Engineer: The target is single-stranded DNA-binding protein from Leucobacter: MSFPIKASFSGFIATEPRPSKTKSGVPRMFARAGKPRYRKEEDGSFTELDPTFHDLVAFGENPVRALSKFSKGDNFVAEGHLHRRTVVREGQTFEIEQFIMSKIGHDSARTSYSVDRSQRANRTAERGTARQVTSAGKEPAFARAIGA

The starting minibinder is: GEEEEVEKLIKDSREELEEIRKKIERGEATKFHLYMLRMIIIQLDMAIEDLKRKGKGKEYIKEMEKLVEEAIRLELKILNQ

Analyst: All structures and outcomes here are computed predictions, with no experimental check.

Engineer: How does the first trial go, with K8I+Q43M in the binder's helices 1 and 2?

Analyst: It ranks far lower than the starting design, our reference. Binder Lys8 normally rests against target Ser24, while Gln43 hydrogen-bonds to target Arg28 and touches Phe59 and Phe142. Methionine cannot keep that bond, but the variant has no reliable pose, and neither swap can be singled out.

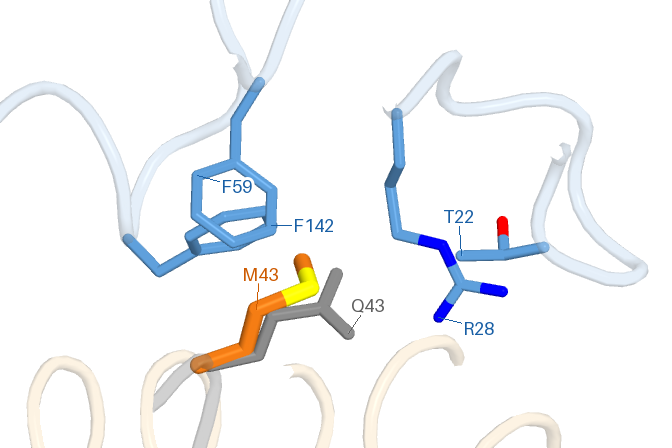
Q43M is overlaid on the reference pose near target Arg28, Phe59 and Phe142, with the old side chain gray, the new one orange and target residues blue. The close-ups each come from a single predicted structure, whose polar contacts are dashed; the text counts only contacts that most of the models share.

Engineer: What about Q43M+N80D?

Analyst: Predicted affinity decreases sharply, and the binder's placement is uncertain. Its Asn80, in helix 3, has no stable contact to lose. That casts suspicion on Met43 in this background, although the added negative charge could also matter.

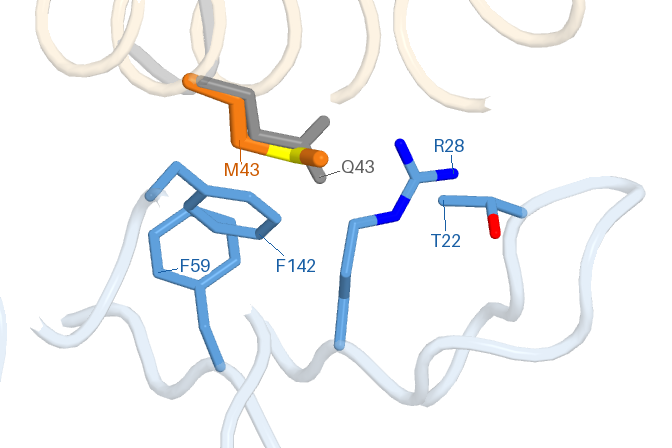
Q43M is laid onto the reference pose beside target Thr22, Arg28, Phe59 and Phe142.

Engineer: And D12Q+E69W, in helices 1 and 3?

Analyst: The calculation strongly disfavors it. Binder Asp12 hydrogen-bonds to target Thr22 and Ser24, including the Ser24 backbone, and binder Glu69 forms a salt bridge with target Arg89. No dependable pose emerges, but longer, neutral glutamine may fit that loop poorly, and tryptophan cannot keep the bridge.

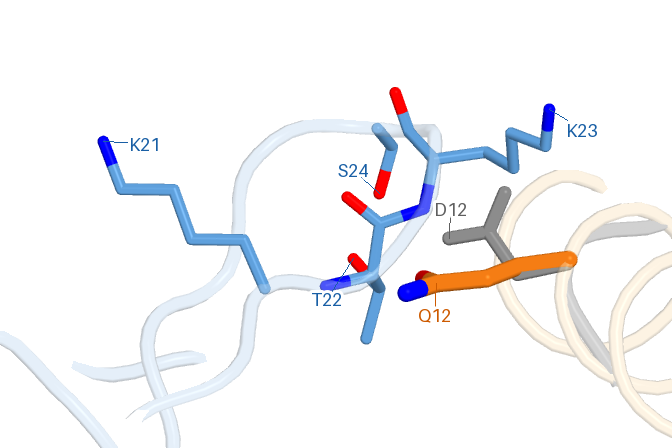
D12Q is superimposed on the reference pose near target Thr22, Lys23 and Ser24.

Engineer: What does F32N+M39F do in helix 2?

Analyst: It is predicted to bind far worse. Binder Phe32 lies against target Arg18, and Met39 nestles among target Arg28, Phe30, Val57 and Phe59. Asparagine offers less packing surface, and a rigid ring may not fit where methionine bends, though the variant's pose is too uncertain to tell.

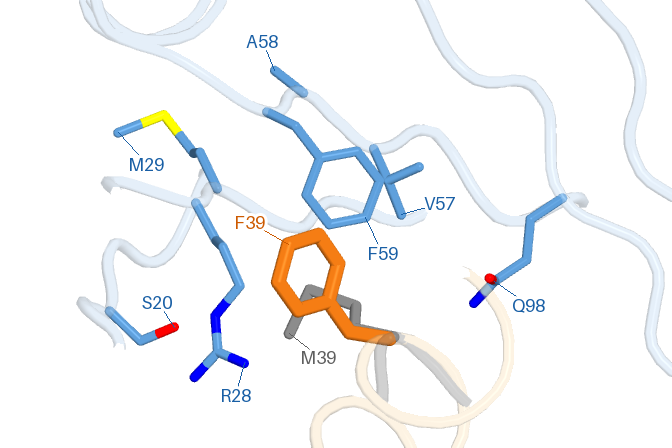
M39F is overlaid on the reference pose among target Arg28, Val57 and Phe59.

Engineer: How about M36E+E59D?

Analyst: It ranks far higher and becomes the reference. In binder helix 2, Met36 only grazes target Arg28, whereas Glu36 forms a salt bridge with it and a hydrogen bond to target Ser20. Elsewhere, binder Glu16 gains contact with target Lys23, and binder Tyr35 loses target Arg32. Binder position 59 has no lasting contact before or after, so the new acid beside arginine is the likelier cause, though it is not tested alone.

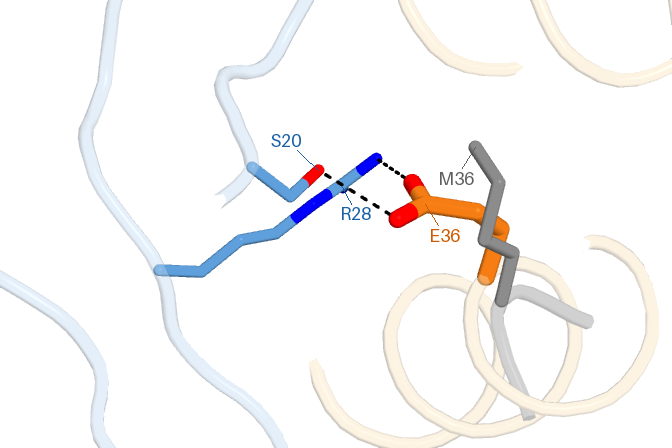
M36E is shown with target Ser20 and Arg28.

Engineer: What follows from M39W+E49N, both in helix 2?

Analyst: It underperforms heavily in silico, with no trustworthy pose. Binder Glu49 only brushes target His83, so the more plausible problem is bulky tryptophan crowding Met39's site by target Val57 and Phe59.

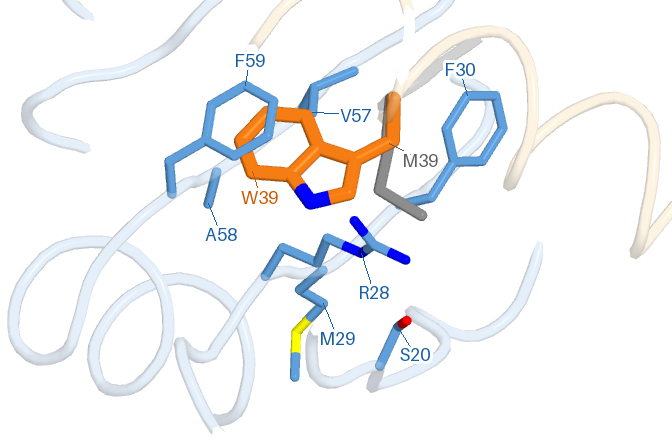
M39W is laid onto the reference pose among target Arg28, Phe30, Val57 and Phe59.

Engineer: And Q43M+E49K, in the same helix?

Analyst: Predicted affinity increases, and both swaps join the reference. Binder Met43 gives up glutamine's hydrogen bond to target Arg28, keeps Phe59 and adds Thr22 and Phe142. Binder Lys49 makes no steady contact. In helix 3, Leu76 gains target Val87, and Asn80 gains a hydrogen bond to target Arg89.

Methionine suits aromatic neighbors, yet Q43M also appears in two much poorer variants. Perhaps binder Glu36 now satisfies target Arg28, making the glutamine dispensable, but the partner swaps differ too.

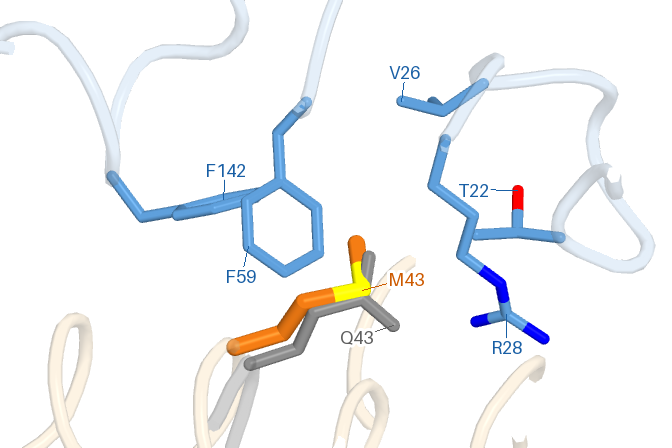
Q43M appears with target Thr22, Arg28, Phe59 and Phe142.

Engineer: How does F32D+N80R fare, in helices 2 and 3?

Analyst: It ranks lower. Binder Asp32 stays against target Arg18 and adds a salt bridge, while Arg80 trades the hydrogen bond to target Arg89 for a bridge to target Glu90. Target Arg85 switches partners from binder Glu75 to Asp45, and binder Leu76 loses target Val87. These contacts do not clearly explain the decline, and new salt bridges evidently guarantee nothing.

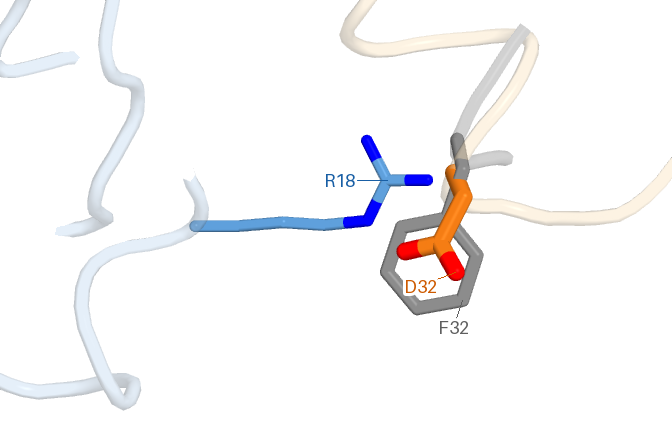
F32D is shown beside target Arg18.

Engineer: What about E19W+M46Q, in helices 1 and 2?

Analyst: The pair is strongly disfavored by the calculation and cannot be placed reliably. Binder Glu19 pairs with target Lys23, and Met46 covers target Phe59, Phe142 and Ile146. Losing the charge pair or putting an amide on that oily patch could each be costly.

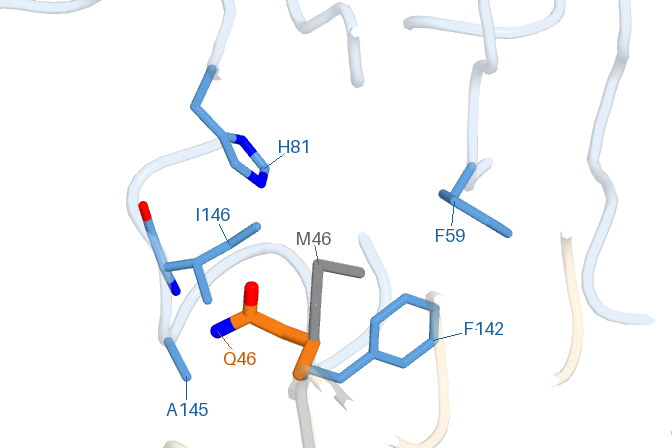
M46Q is overlaid on the reference pose near target Phe59, Phe142 and Ile146.

Engineer: And E16Q+I42S, in those same helices?

Analyst: Predicted affinity decreases steeply, leaving the pose unresolved. Binder Glu16 touches target Lys23 and forms a salt bridge with Arg28. Binder Ile42 sits among target Val57, Phe59, His83, Gln98 and Ile100, where small, polar serine would probably leave a gap against the strands.

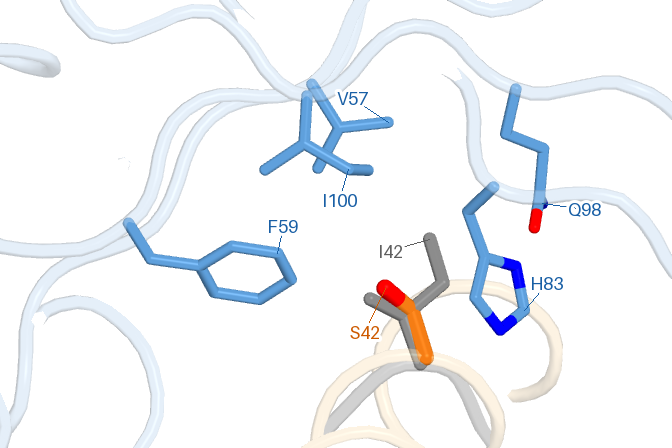
I42S is superimposed on the reference pose among target Val57, Phe59, His83, Gln98 and Ile100.

Engineer: What happens with D12T+M46S?

Analyst: It ranks far below the reference, without a credible pose. Threonine lacks the carboxylate that binder Asp12 offers target Thr22 and Ser24, and serine is unlikely to span the target's hydrophobic patch as Met46 does. Either loss might be enough.

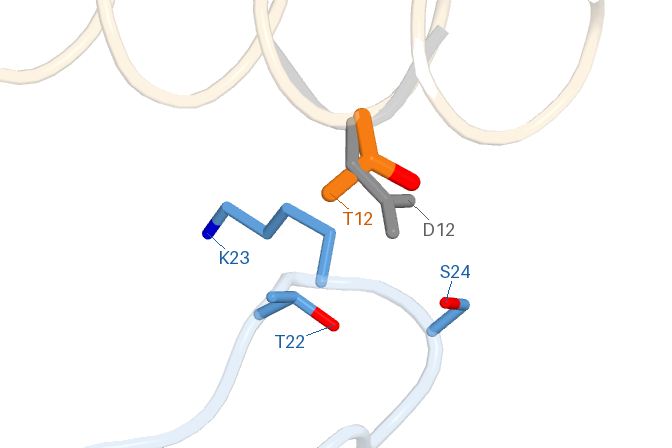
D12T is laid onto the reference pose beside target Thr22, Lys23 and Ser24.

Engineer: How about E75Q+L76G, in helix 3?

Analyst: It is predicted to bind much worse, and its placement is unclear. Binder Glu75 forms a salt bridge with target Arg85, while Leu76 leans on target Val87 and Arg89. The swaps remove both the charge and the packing side chain, and glycine may also loosen the helix.

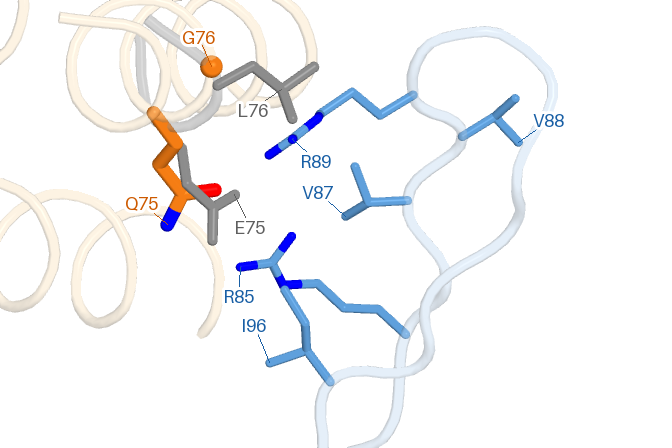
E75Q and L76G are overlaid on the reference pose near target Arg85, Val87 and Arg89.

Engineer: What does M39V+E75T give?

Analyst: A much lower rank. Binder Val39 keeps target Arg28 and Phe59 but no longer reaches Phe30 or Val57. Binder Thr75 touches target Phe94 in place of the bridge to Arg85, and binder Glu36 loses its hydrogen bond to target Ser20. Valine seems too short, though both new residues are also β-branched, which helices tolerate less well.

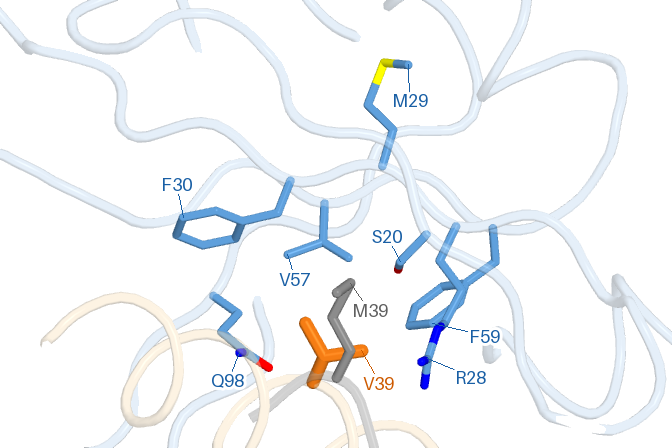
M39V is shown among target Arg28, Phe30, Val57 and Phe59.

Engineer: And E36L+I41Y, in helix 2?

Analyst: It underperforms by a wide margin in silico, with no settled pose. Leucine cannot reproduce binder Glu36's bonds to target Ser20 and Arg28, which fits the earlier case for an acid there. However, binder Ile41 lies against target Arg85, and a larger tyrosine might crowd it.

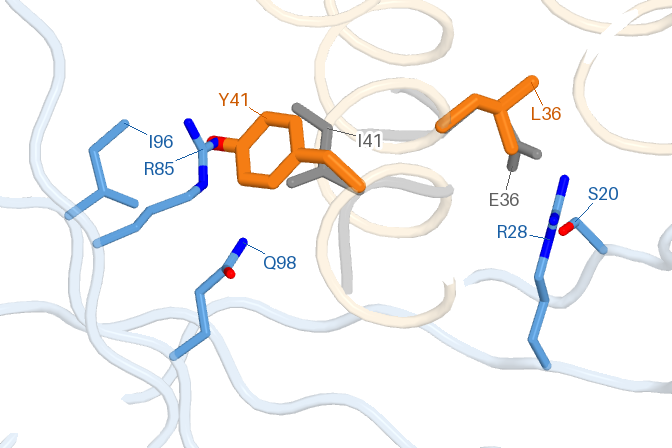
E36L and I41Y are laid onto the reference pose near target Ser20, Arg28 and Arg85.

Engineer: What about E5F+M39D, in helices 1 and 2?

Analyst: The calculation heavily disfavors it and finds no convincing pose. Binder Glu5 hardly reaches target Ala141, so I suspect Asp39 more. It puts a short, charged side chain where methionine meets target Phe30, Val57 and Phe59.

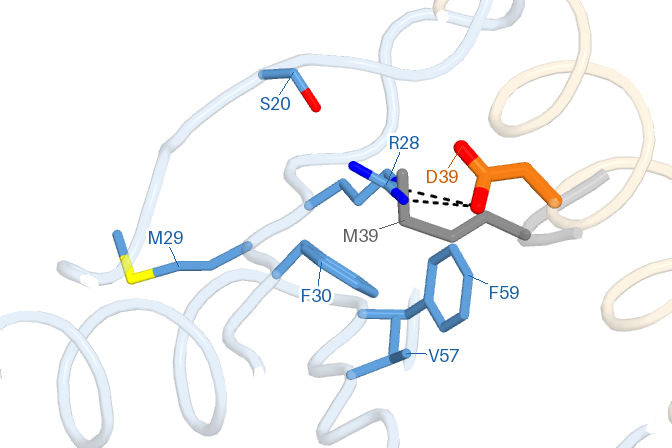
M39D appears with target Arg28, Phe30, Val57 and Phe59.

Engineer: How does E16Q+N80W compare?

Analyst: It is predicted to bind worse. Binder Gln16 hydrogen-bonds to target Arg28 but loses the salt bridge and the contact with target Lys23. Binder Trp80 rests on target Arg89 and Phe94, without asparagine's hydrogen bond. The added packing apparently does not repay the lost polar interactions.

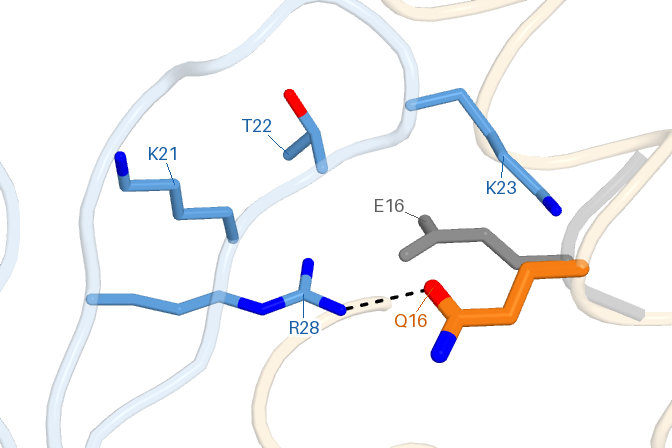
E16Q is shown near target Lys23 and Arg28.

Engineer: And M39G+D50N, in helix 2?

Analyst: Predicted affinity decreases greatly, and no firm pose remains. Binder Asp50 touches target Ala145, which similarly sized asparagine might still do. Glycine looks more damaging, since it empties Met39's site and may destabilize the helix.

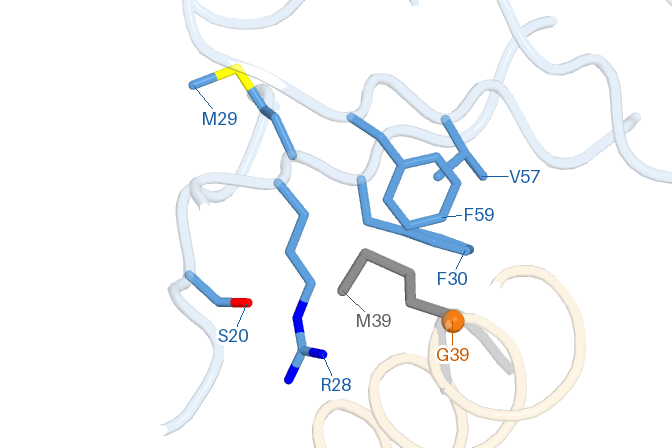
M39G is overlaid on the reference pose among target Arg28, Phe30, Val57 and Phe59.

Engineer: What comes of M39E+L76F?

Analyst: It ranks far lower. Binder Glu39 keeps target Phe59 and forms a salt bridge with Arg28, but loses Phe30 and Val57. Meanwhile, binder Glu36 loses its bonds to target Ser20 and Arg28, suggesting that the two acids compete. Binder Phe76 retains target Arg89 but not Val87, and binder Asn80's hydrogen bond disappears, so helix 3 may share the blame.

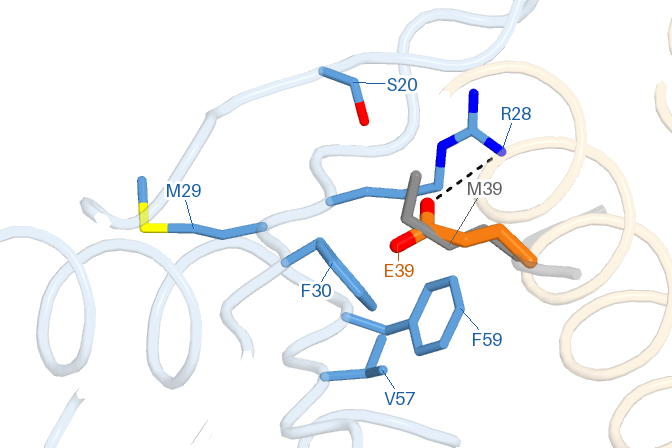
M39E appears among target Arg28, Phe30, Val57 and Phe59.

Engineer: Which design is best overall?

Analyst: The one carrying M36E+Q43M+E49K+E59D, which ranks far higher than the start and has a confidently predicted interface: GEEEEVEKLIKDSREELEEIRKKIERGEATKFHLYELRMIIIMLDMAIKDLKRKGKGKDYIKEMEKLVEEAIRLELKILNQ

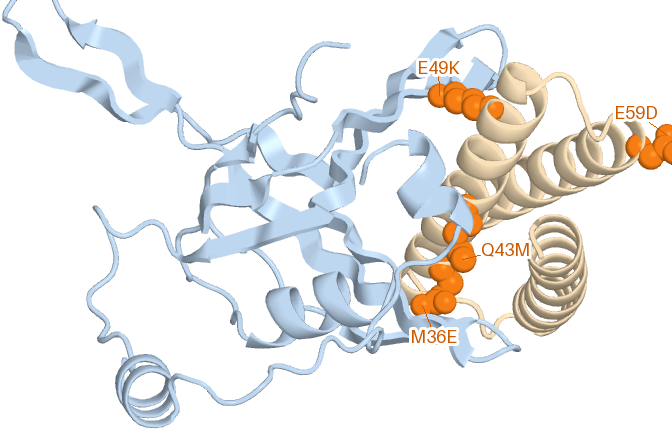
The final complex shows the target in pale blue and the binder in pale orange, with side chains changed from the start as orange spheres.

Engineer: What does this target want from a binder?

Analyst: The predictions favor a hydrophobic center on binder helix 2, gathered around target Phe59. That means flexible Met39 reaching target Phe30 and Val57, Ile42 against the strands, and Met46 on target Phe142 and Ile146. Binder Met43 is favored only in the company of Glu36 and Lys49 among these trials.

Around that center, they favor acids with specific partners: binder Glu36 and Glu16 for target Arg28, Asp12 for target Thr22 and Ser24, Glu19 for target Lys23, and Glu75 for target Arg85. Binder Leu76 adds aliphatic packing on target Val87 and Arg89, with Asn80 hydrogen-bonding to the latter.

They argue against aromatic, short or acidic residues at binder position 39, polar ones at 42 and 46, glycine in the contact helices, and removing the paired acids. Since every swap comes with a partner, each single-position preference remains an inference.